# Fitting a nanobody to HTH_17, one mutation at a time

The surface this nanobody covers on HTH_17, from Tuwongella immobilis, is mostly helical: a nonpolar patch of methionine, leucine and valine, bordered by polar side chains and a glycine-rich tail.

Target sequence: MAKIAELKKPDEVPKLTLRCDELARAMGISVISVRRLVKNTDIPKVRLPGSRVIIFPLAEVQEWLSRQVTKGGEANG

Starting nanobody: QVQLVESGGGLVQAGGSLRLSCAASGYTGDVLAYGWFRQAPGKEREGVAAMNWLGGYTLYADSVKGRFTISRDKGKNTVYLQMDSLKPEDTATYYCAALGLDDNSGLTQHWGQGTQVTVSS

In silico complex, binder last:
Amino acid sequence: MAKIAELKKPDEVPKLTLRCDELARAMGISVISVRRLVKNTDIPKVRLPGSRVIIFPLAEVQEWLSRQVTKGGEANG
Amino acid sequence: QVQLVESGGGLVQAGGSLRLSCAASGYTGDVLAYGWFRQAPGKEREGVAAMNWLGGYTLYADSVKGRFTISRDKGKNTVYLQMDSLKPEDTATYYCAALGLDDNSGLTQHWGQGTQVTVSS
């Protein structure tokens, strides 16, 4: 994997977090697609102890998506 | 079908500038992230710049930081790489990449055919 410049850590201010439907709306994809991303990838998420609720820290999701494209290190044949 | 069409490559003198463009078409959903890569003969392909669908968290290779700028056109699925202060070591084939959804795993990456950038001393 090619080396990419370091990203800043998230600030200490409160992070914007999104529920599944809010993330889907922000990304322009379906809720079903977000659920598939949760199942099949390591998309950043937080599951609160003792809760069925999953929340998504928007800043970390943005960083993760930028990094996902950099992981494609080989050209299509 | 998804296609990425690159343009803007060419021959330029050291210290010069080029702007690469990559137009994405055939998507049924939004492109979630864009990237630029390059590969010089005899070297591994390396990531040059990346951005997500909101335009935040731009990433740059250390070797191009401060000289190259990734950007996108909000109304089109088009991404750009502005390359300033070019050096001979920037000579490479440059590839555009786009990350979108697939039917099964949620993410798939598509690549352009590449455009040659040659920087002469």

At the outset, the binder's CDR1 and CDR2 loops meet target Met27 and the helix bearing Gln62, Leu65 and Ser66. CDR3 reaches toward target Arg36, Leu37 and Val69, and the framework meets the tail. Residues are numbered sequentially along each chain, without an antibody scheme.

All structures and binding outcomes here are predictions, with no measured affinities behind them. Each mutant is compared with the parent sequence, the best design up to that point.

## 1. Tyrosine 57 to valine

Q: What happens when tyrosine 57 in CDR2 becomes valine?

A: Predicted binding is weaker, so the parent sequence stays. The tyrosine lies against target Ala59, Gln62 and Glu63, and its backbone hydrogen-bonds to Ser66. Valine may cover too little of this helix, but the mutant cannot be placed reliably, so its contacts are unknown.

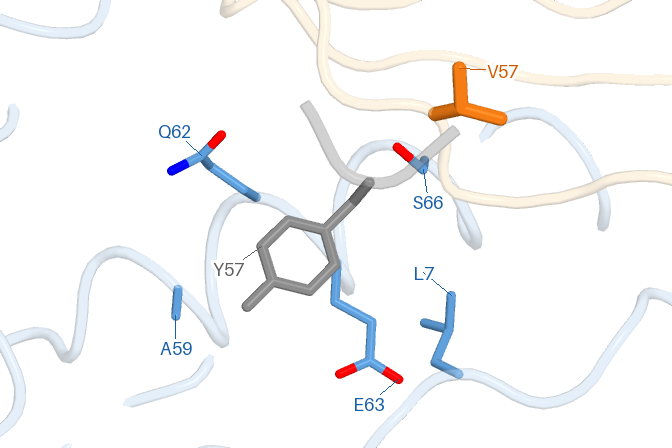
Tyrosine 57 (gray) to valine (orange), overlaid on the parent's pose, with target residues including Ala59, Gln62, Glu63 and Ser66 in blue. Only one of the repeated predictions is pictured each time, with dashes for its possible hydrogen bonds; the text counts only contacts that most of the models share.

## 2. Glutamine 109 to methionine

Q: How does glutamine 109 to methionine, in CDR3, fare?

A: It is predicted to improve binding greatly, and this mutant becomes the parent sequence. Methionine gives up glutamine's hydrogen bond to the backbone of target Val69, but still touches that residue and adds Gly72. Binder Phe37 and Ala50 also reach Val69, while binder Ala33 leaves it. Nonpolar surroundings probably suit this valine.

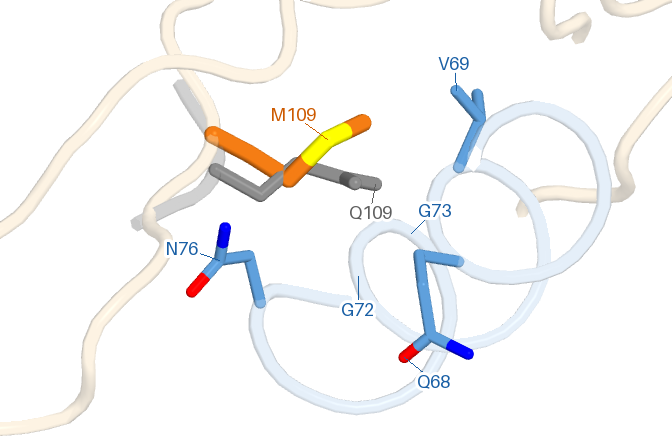
Glutamine 109 to methionine, with target Gln68, Val69 and Gly72.

## 3. Tryptophan 53 to methionine

Q: What does tryptophan 53 to methionine do in CDR2?

A: The mutation is expected to hurt binding and is dropped. Tryptophan hydrogen-bonds to the backbone of target Ala26 and spans Met27, Leu58, Val61, Gln62 and Leu65. Methionine only grazes target Ala26 and Met27, suggesting that a broad ring is needed to bridge these helices.

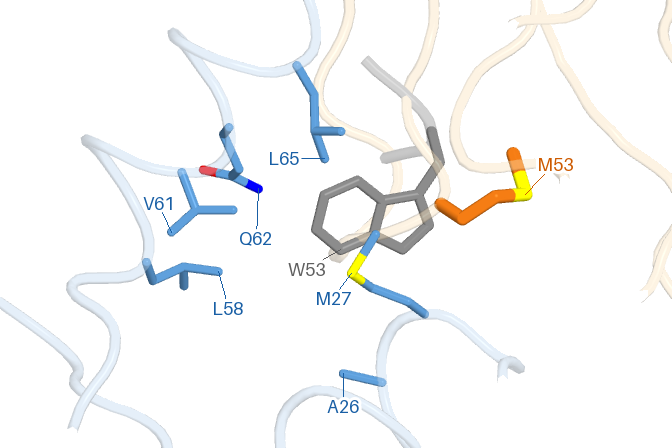
Tryptophan 53 to methionine, with target Ala26, Met27, Val61 and Leu65.

## 4. Tyrosine 57 to isoleucine

Q: Does tyrosine 57 to isoleucine help or hurt?

A: Predicted binding is much weaker, and tyrosine remains. Isoleucine still meets target Gln62 and Glu63, but loses Ala59 and the bond to Ser66. Binder Asn52 also loses hydrogen bonds, so the branched side chain may unsettle the loop's fit.

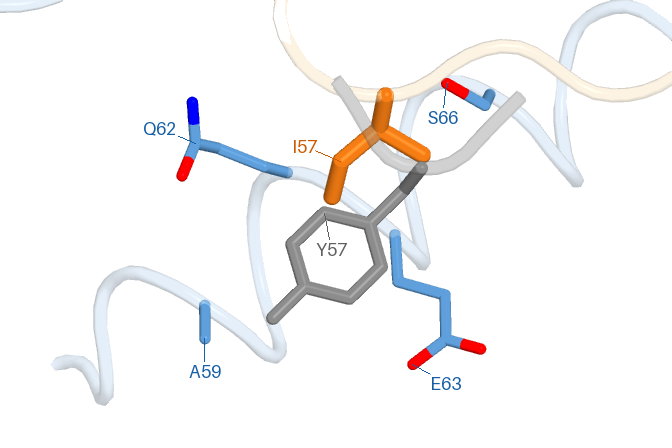
Tyrosine 57 to isoleucine, with target Ala59, Gln62, Glu63 and Ser66.

## 5. Glycine 29 to serine

Q: In CDR1, what follows from glycine 29 to serine?

A: It is predicted to impair binding and is not kept. Either residue only brushes the target around Gly28 and Ile29, and binder Asn104 loses its backbone hydrogen bond to target Asn40. The local contacts explain little, though glycine's flexibility may matter to the loop.

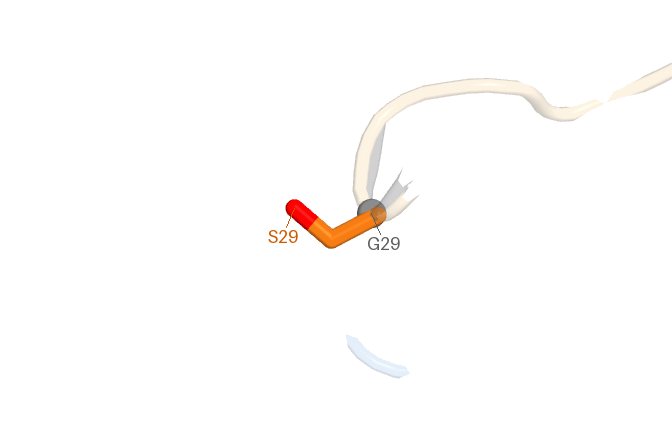
Glycine 29 to serine, with no target residue near enough to draw.

## 6. Leucine 32 to threonine

Q: What is the effect of leucine 32 to threonine, also in CDR1?

A: This mutation is predicted to be very damaging, so leucine stays. It rests on target Met27 and Leu65, whereas the mutant has no dependable pose. A shorter, more polar side chain probably serves this greasy patch poorly.

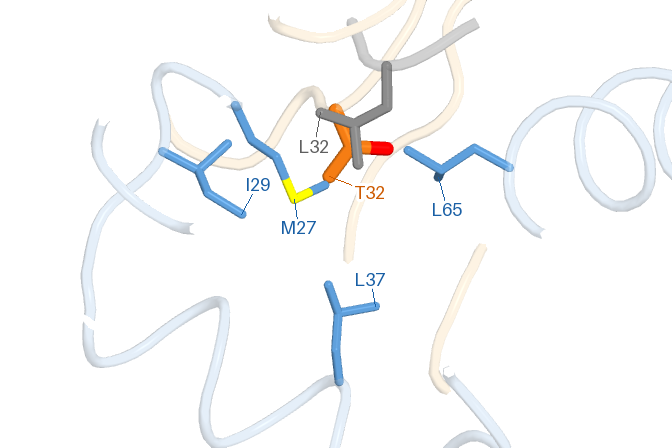
Leucine 32 to threonine, with target Met27, Ile29, Leu37 and Leu65.

## 7. Leucine 54 to asparagine

Q: What happens when leucine 54 in CDR2 becomes asparagine?

A: Predicted binding is stronger, and the mutation joins the parent sequence. Leucine merely leans on target Gln62, while asparagine hydrogen-bonds to it. Binder Tyr57 gains a hydrogen bond to target Arg67, although binder Asn52 loses its bonds to Gln62. A small polar group seems better suited to this spot.

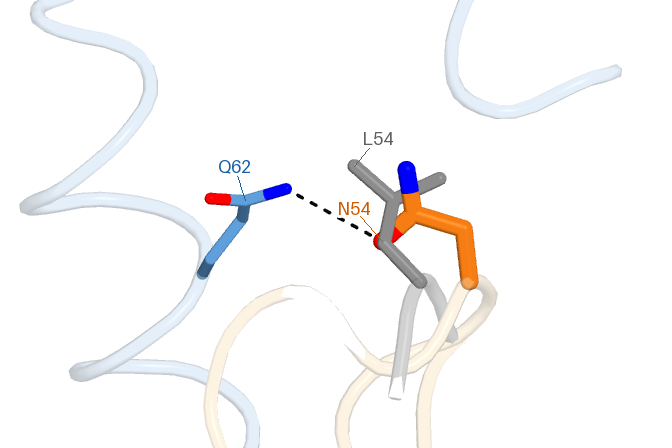
Leucine 54 to asparagine, beside target Gln62.

## 8. Tryptophan 53 to threonine

Q: How does the design respond to tryptophan 53 to threonine?

A: Binding is predicted to be far weaker, and the mutant is set aside. Threonine skims target Met27 and Gly28 without reaching Leu58, Gln62 or Leu65. New hydrogen bonds from binder Asp30 and Asn54 apparently cannot replace the surface that the ring buries.

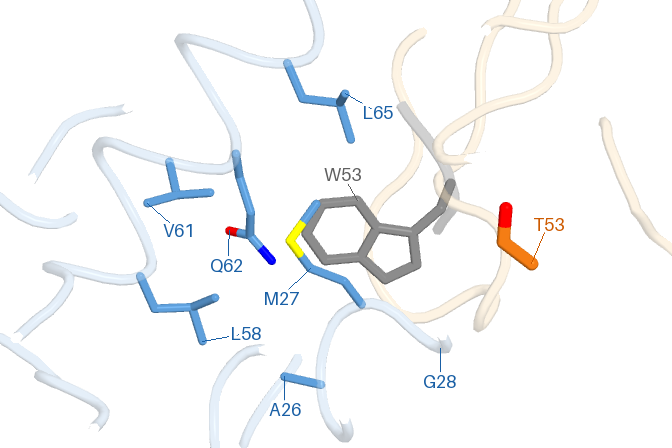
Tryptophan 53 to threonine, with target Met27, Gly28, Gln62 and Leu65.

## 9. Leucine 99 to phenylalanine

Q: Does leucine 99 to phenylalanine, in CDR3, help or hurt?

A: It is expected to hurt binding badly, so leucine is retained. Both side chains touch target Gln68 and Val69, and the contacts do not explain the difference. The rigid ring might be hard to accommodate.

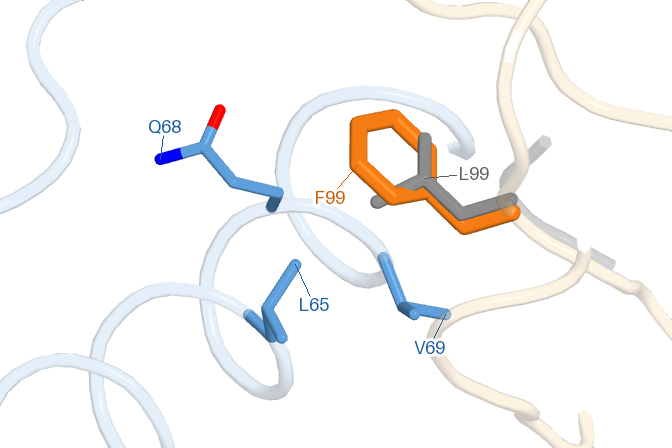
Leucine 99 to phenylalanine, with target Leu65, Gln68 and Val69.

## 10. Asparagine 52 to histidine

Q: What does asparagine 52 to histidine do in CDR2?

A: The mutation is predicted to be advantageous and is carried forward. Asparagine touches target Gln62 and bonds to Ser66 through its own backbone. Histidine hydrogen-bonds to Ser66 and the Gln62 backbone, and also reaches target Leu65.

Elsewhere, binder Asp30 gains hydrogen bonds to target Ser30, while binder Trp53 and Asn54 lose theirs to target Ala26 and Gln62, respectively. The benefit may come from a ring that both packs and bonds, from the wider rearrangement, or from both.

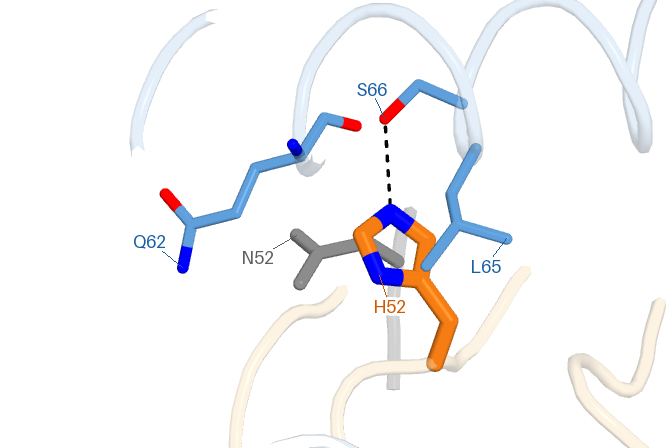
Asparagine 52 to histidine, with target Gln62, Leu65 and Ser66.

## 11. Tryptophan 53 to methionine

Q: With binder His52 next door, how does tryptophan 53 to methionine fare?

A: It is predicted to impair binding severely, and tryptophan stays. The ring now lies among target Leu23, Ala26, Met27, Val61, Gln62 and Leu65, while methionine scarcely reaches Met27 and Gly28. Being nonpolar seems insufficient without the size and shape.

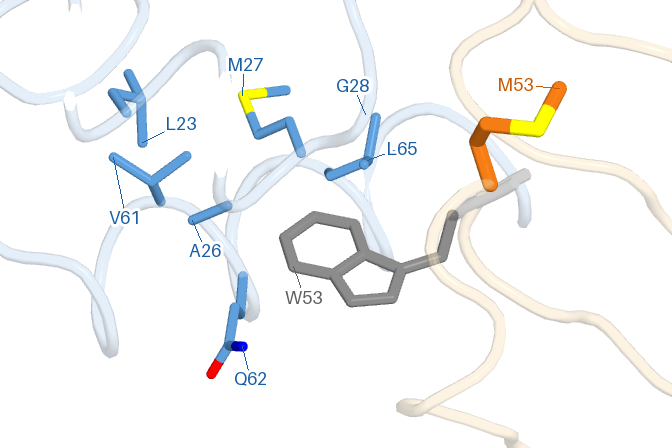
Tryptophan 53 to methionine, with target Leu23, Met27, Val61 and Leu65.

## 12. Alanine 33 to serine

Q: What follows from alanine 33 to serine in CDR1?

A: Predicted binding is much weaker, leaving the parent sequence unchanged. Alanine sits against target Val69, and the mutant's placement is too uncertain to interpret. Burying a hydroxyl beside that valine could be costly.

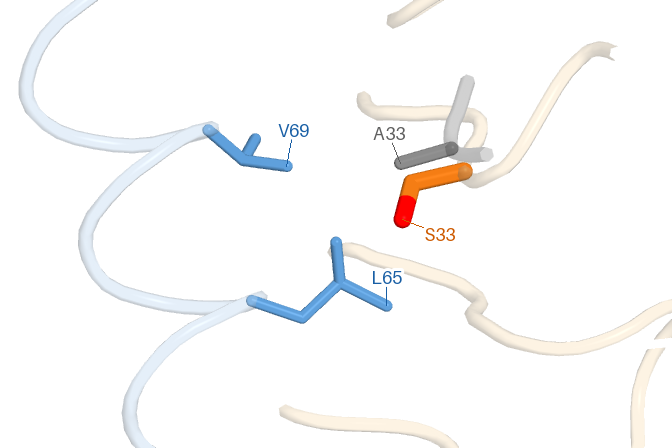
Alanine 33 to serine, with target Leu65 and Val69.

## 13. Tyrosine 57 to proline

Q: What is the effect of tyrosine 57 to proline?

A: This is predicted to be highly damaging and is discarded. Either residue touches target Gln62, but binder Asp30 loses its bonds to target Ser30, and binder Trp53 loses target Leu23. Proline's constrained backbone may shift how the binder sits.

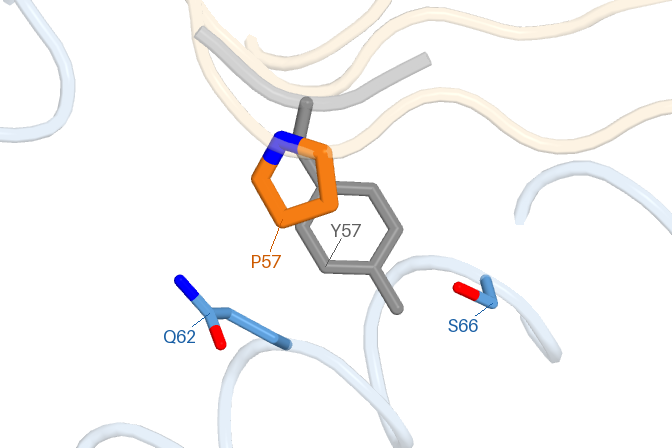
Tyrosine 57 to proline, with target Gln62 and Ser66.

## 14. Tyrosine 57 to threonine

Q: How does tyrosine 57 to threonine compare with the parent sequence?

A: Predicted binding is weaker, so tyrosine is kept. Threonine hydrogen-bonds to target Gln62 where the ring rests against it. Binder Asp30 trades target Ile29 and Ser30 for a salt bridge with Arg36. These new polar contacts appear not to repay the losses.

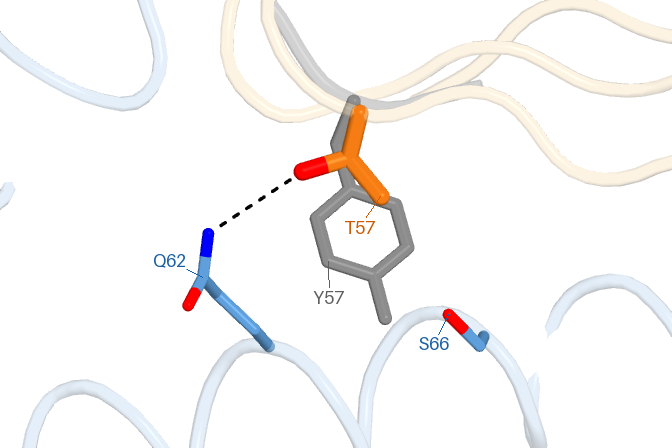
Tyrosine 57 to threonine, with target Gln62 and Ser66.

## 15. Asparagine 54 to tryptophan

Q: Does asparagine 54 to tryptophan help or hurt?

A: It is expected to hurt binding and is not adopted. Like asparagine, the much larger ring lies on target Gly28, so its bulk finds no new partner. Binder Asp30 again leaves target Ser30 for Arg36, which may contribute.

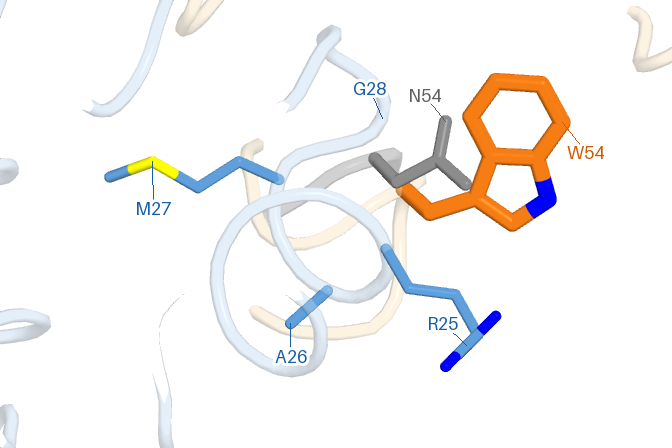
Asparagine 54 to tryptophan, with target Arg25, Ala26, Met27 and Gly28.

## 16. Aspartate 103 to proline

Q: What happens when aspartate 103 in CDR3 becomes proline?

A: The mutation is predicted to be tolerated, with binding about the same, and the parent sequence stays. A salt bridge to target Arg36 and a backbone hydrogen bond to Asn40 give way to packing against Arg36, while binder Trp53 gains target Leu18. These changes may roughly cancel.

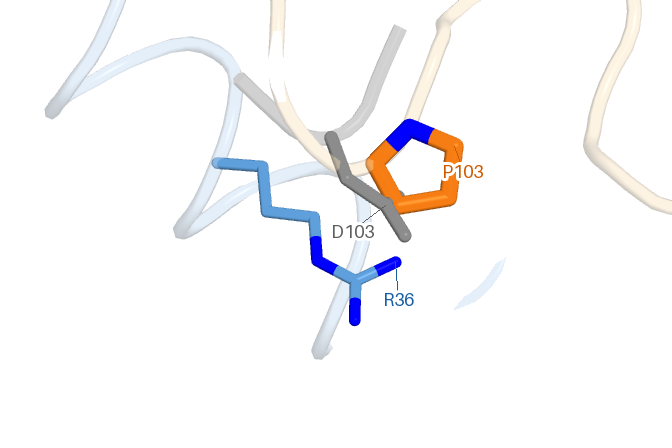
Aspartate 103 to proline, beside target Arg36.

## 17. Asparagine 54 to isoleucine

Q: How does the design respond to asparagine 54 to isoleucine?

A: Predicted binding is far weaker, and asparagine remains. Isoleucine loses target Gly28 and makes only glancing contact with Ala26 and Met27. Binder Asp30 also loses its bonds to target Ser30. Together with leucine and tryptophan, this suggests that hydrophobic bulk is unhelpful here.

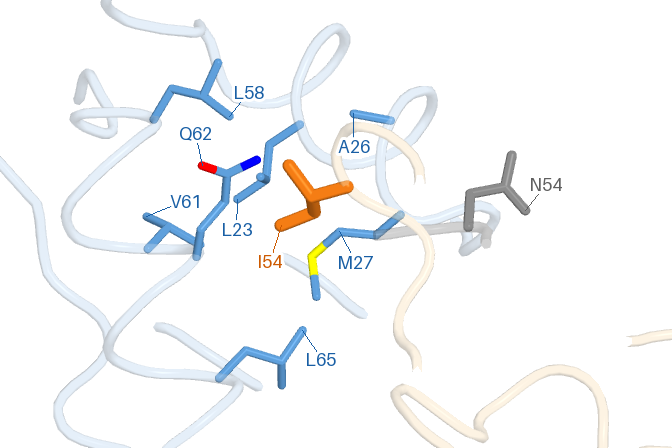
Asparagine 54 to isoleucine, with the parent laid onto the mutant's pose, near target Ala26, Met27, Gln62 and Leu65.

## 18. Leucine 101 to lysine

Q: What does leucine 101 to lysine do in CDR3?

A: It is predicted to impair binding greatly and is dropped. Leucine fits against target Ser33, Arg36 and Leu37. Lysine loses Leu37 and brings its positive charge close to Arg36, so repulsion probably compounds the lost nonpolar contact.

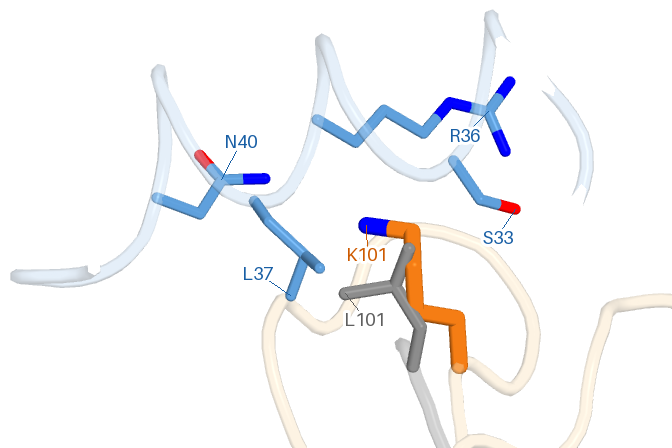
Leucine 101 to lysine, with target Ser33, Arg36, Leu37 and Asn40.

## 19. Tyrosine 57 to arginine

Q: What follows from tyrosine 57 to arginine?

A: Binding is predicted to be much weaker, so the parent sequence stands. Arginine still touches target Gln62, but binder Asp30 loses its bonds to target Ser30 and binder Trp53 loses target Leu23, as with proline. Tyrosine may help position the rest of the interface.

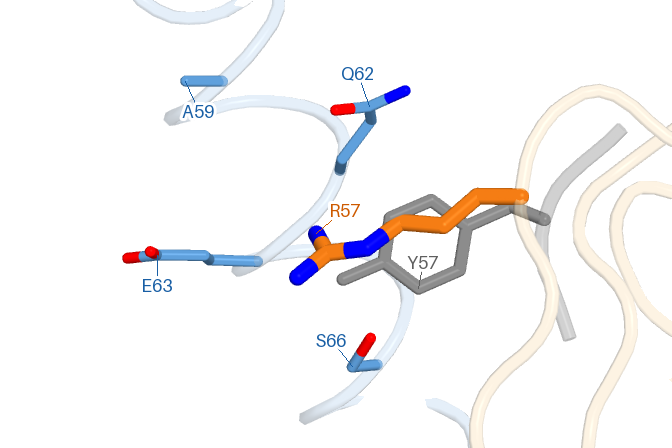
Tyrosine 57 to arginine, with target Ala59, Gln62, Glu63 and Ser66.

## What this target wants from a binder

The best design combines glutamine 109 to methionine, leucine 54 to asparagine and asparagine 52 to histidine. Its predicted binding is far stronger than the starting nanobody's, and its interface is modelled with confidence.

Final sequence: QVQLVESGGGLVQAGGSLRLSCAASGYTGDVLAYGWFRQAPGKEREGVAAMHWNGGYTLYADSVKGRFTISRDKGKNTVYLQMDSLKPEDTATYYCAALGLDDNSGLTMHWGQGTQVTVSS

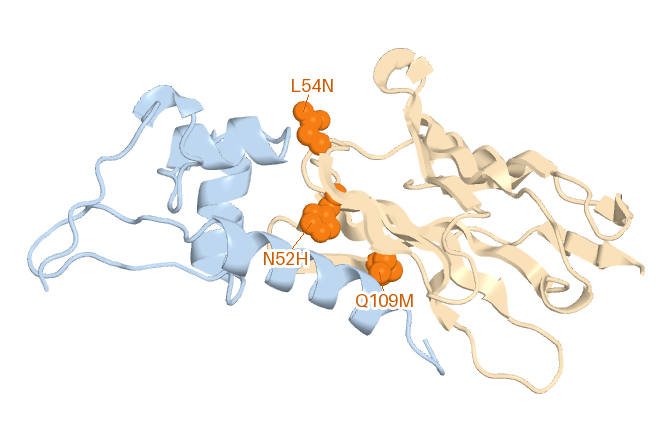
The final complex, with the target pale blue, the binder pale orange and the mutated side chains as orange spheres.

The predictions favor a nonpolar core, with binder Trp53 and Leu32 covering target Met27 and Leu65, and binder Leu101 on target Leu37. Around target Gln68 and Val69, they favor nonpolar binder side chains of fitting size: Ala33, Leu99 and Met109.

Beside that core, they favor histidine at binder position 52 to bond with target Gln62 and Ser66, a small polar asparagine at 54, and tyrosine at 57, where no other aromatic residue is tested. Binder Asp30 hydrogen-bonds to target Ser30 and Ser33, though no mutant isolates its value, and the salt bridge from binder Asp103 appears replaceable.

On the binder, the predictions argue against shrinking Trp53, replacing Tyr57, adding a hydroxyl at 29, 32 or 33, and placing hydrophobic bulk at 54 or phenylalanine at 99. They also disfavor a positive charge at 101, next to target Arg36.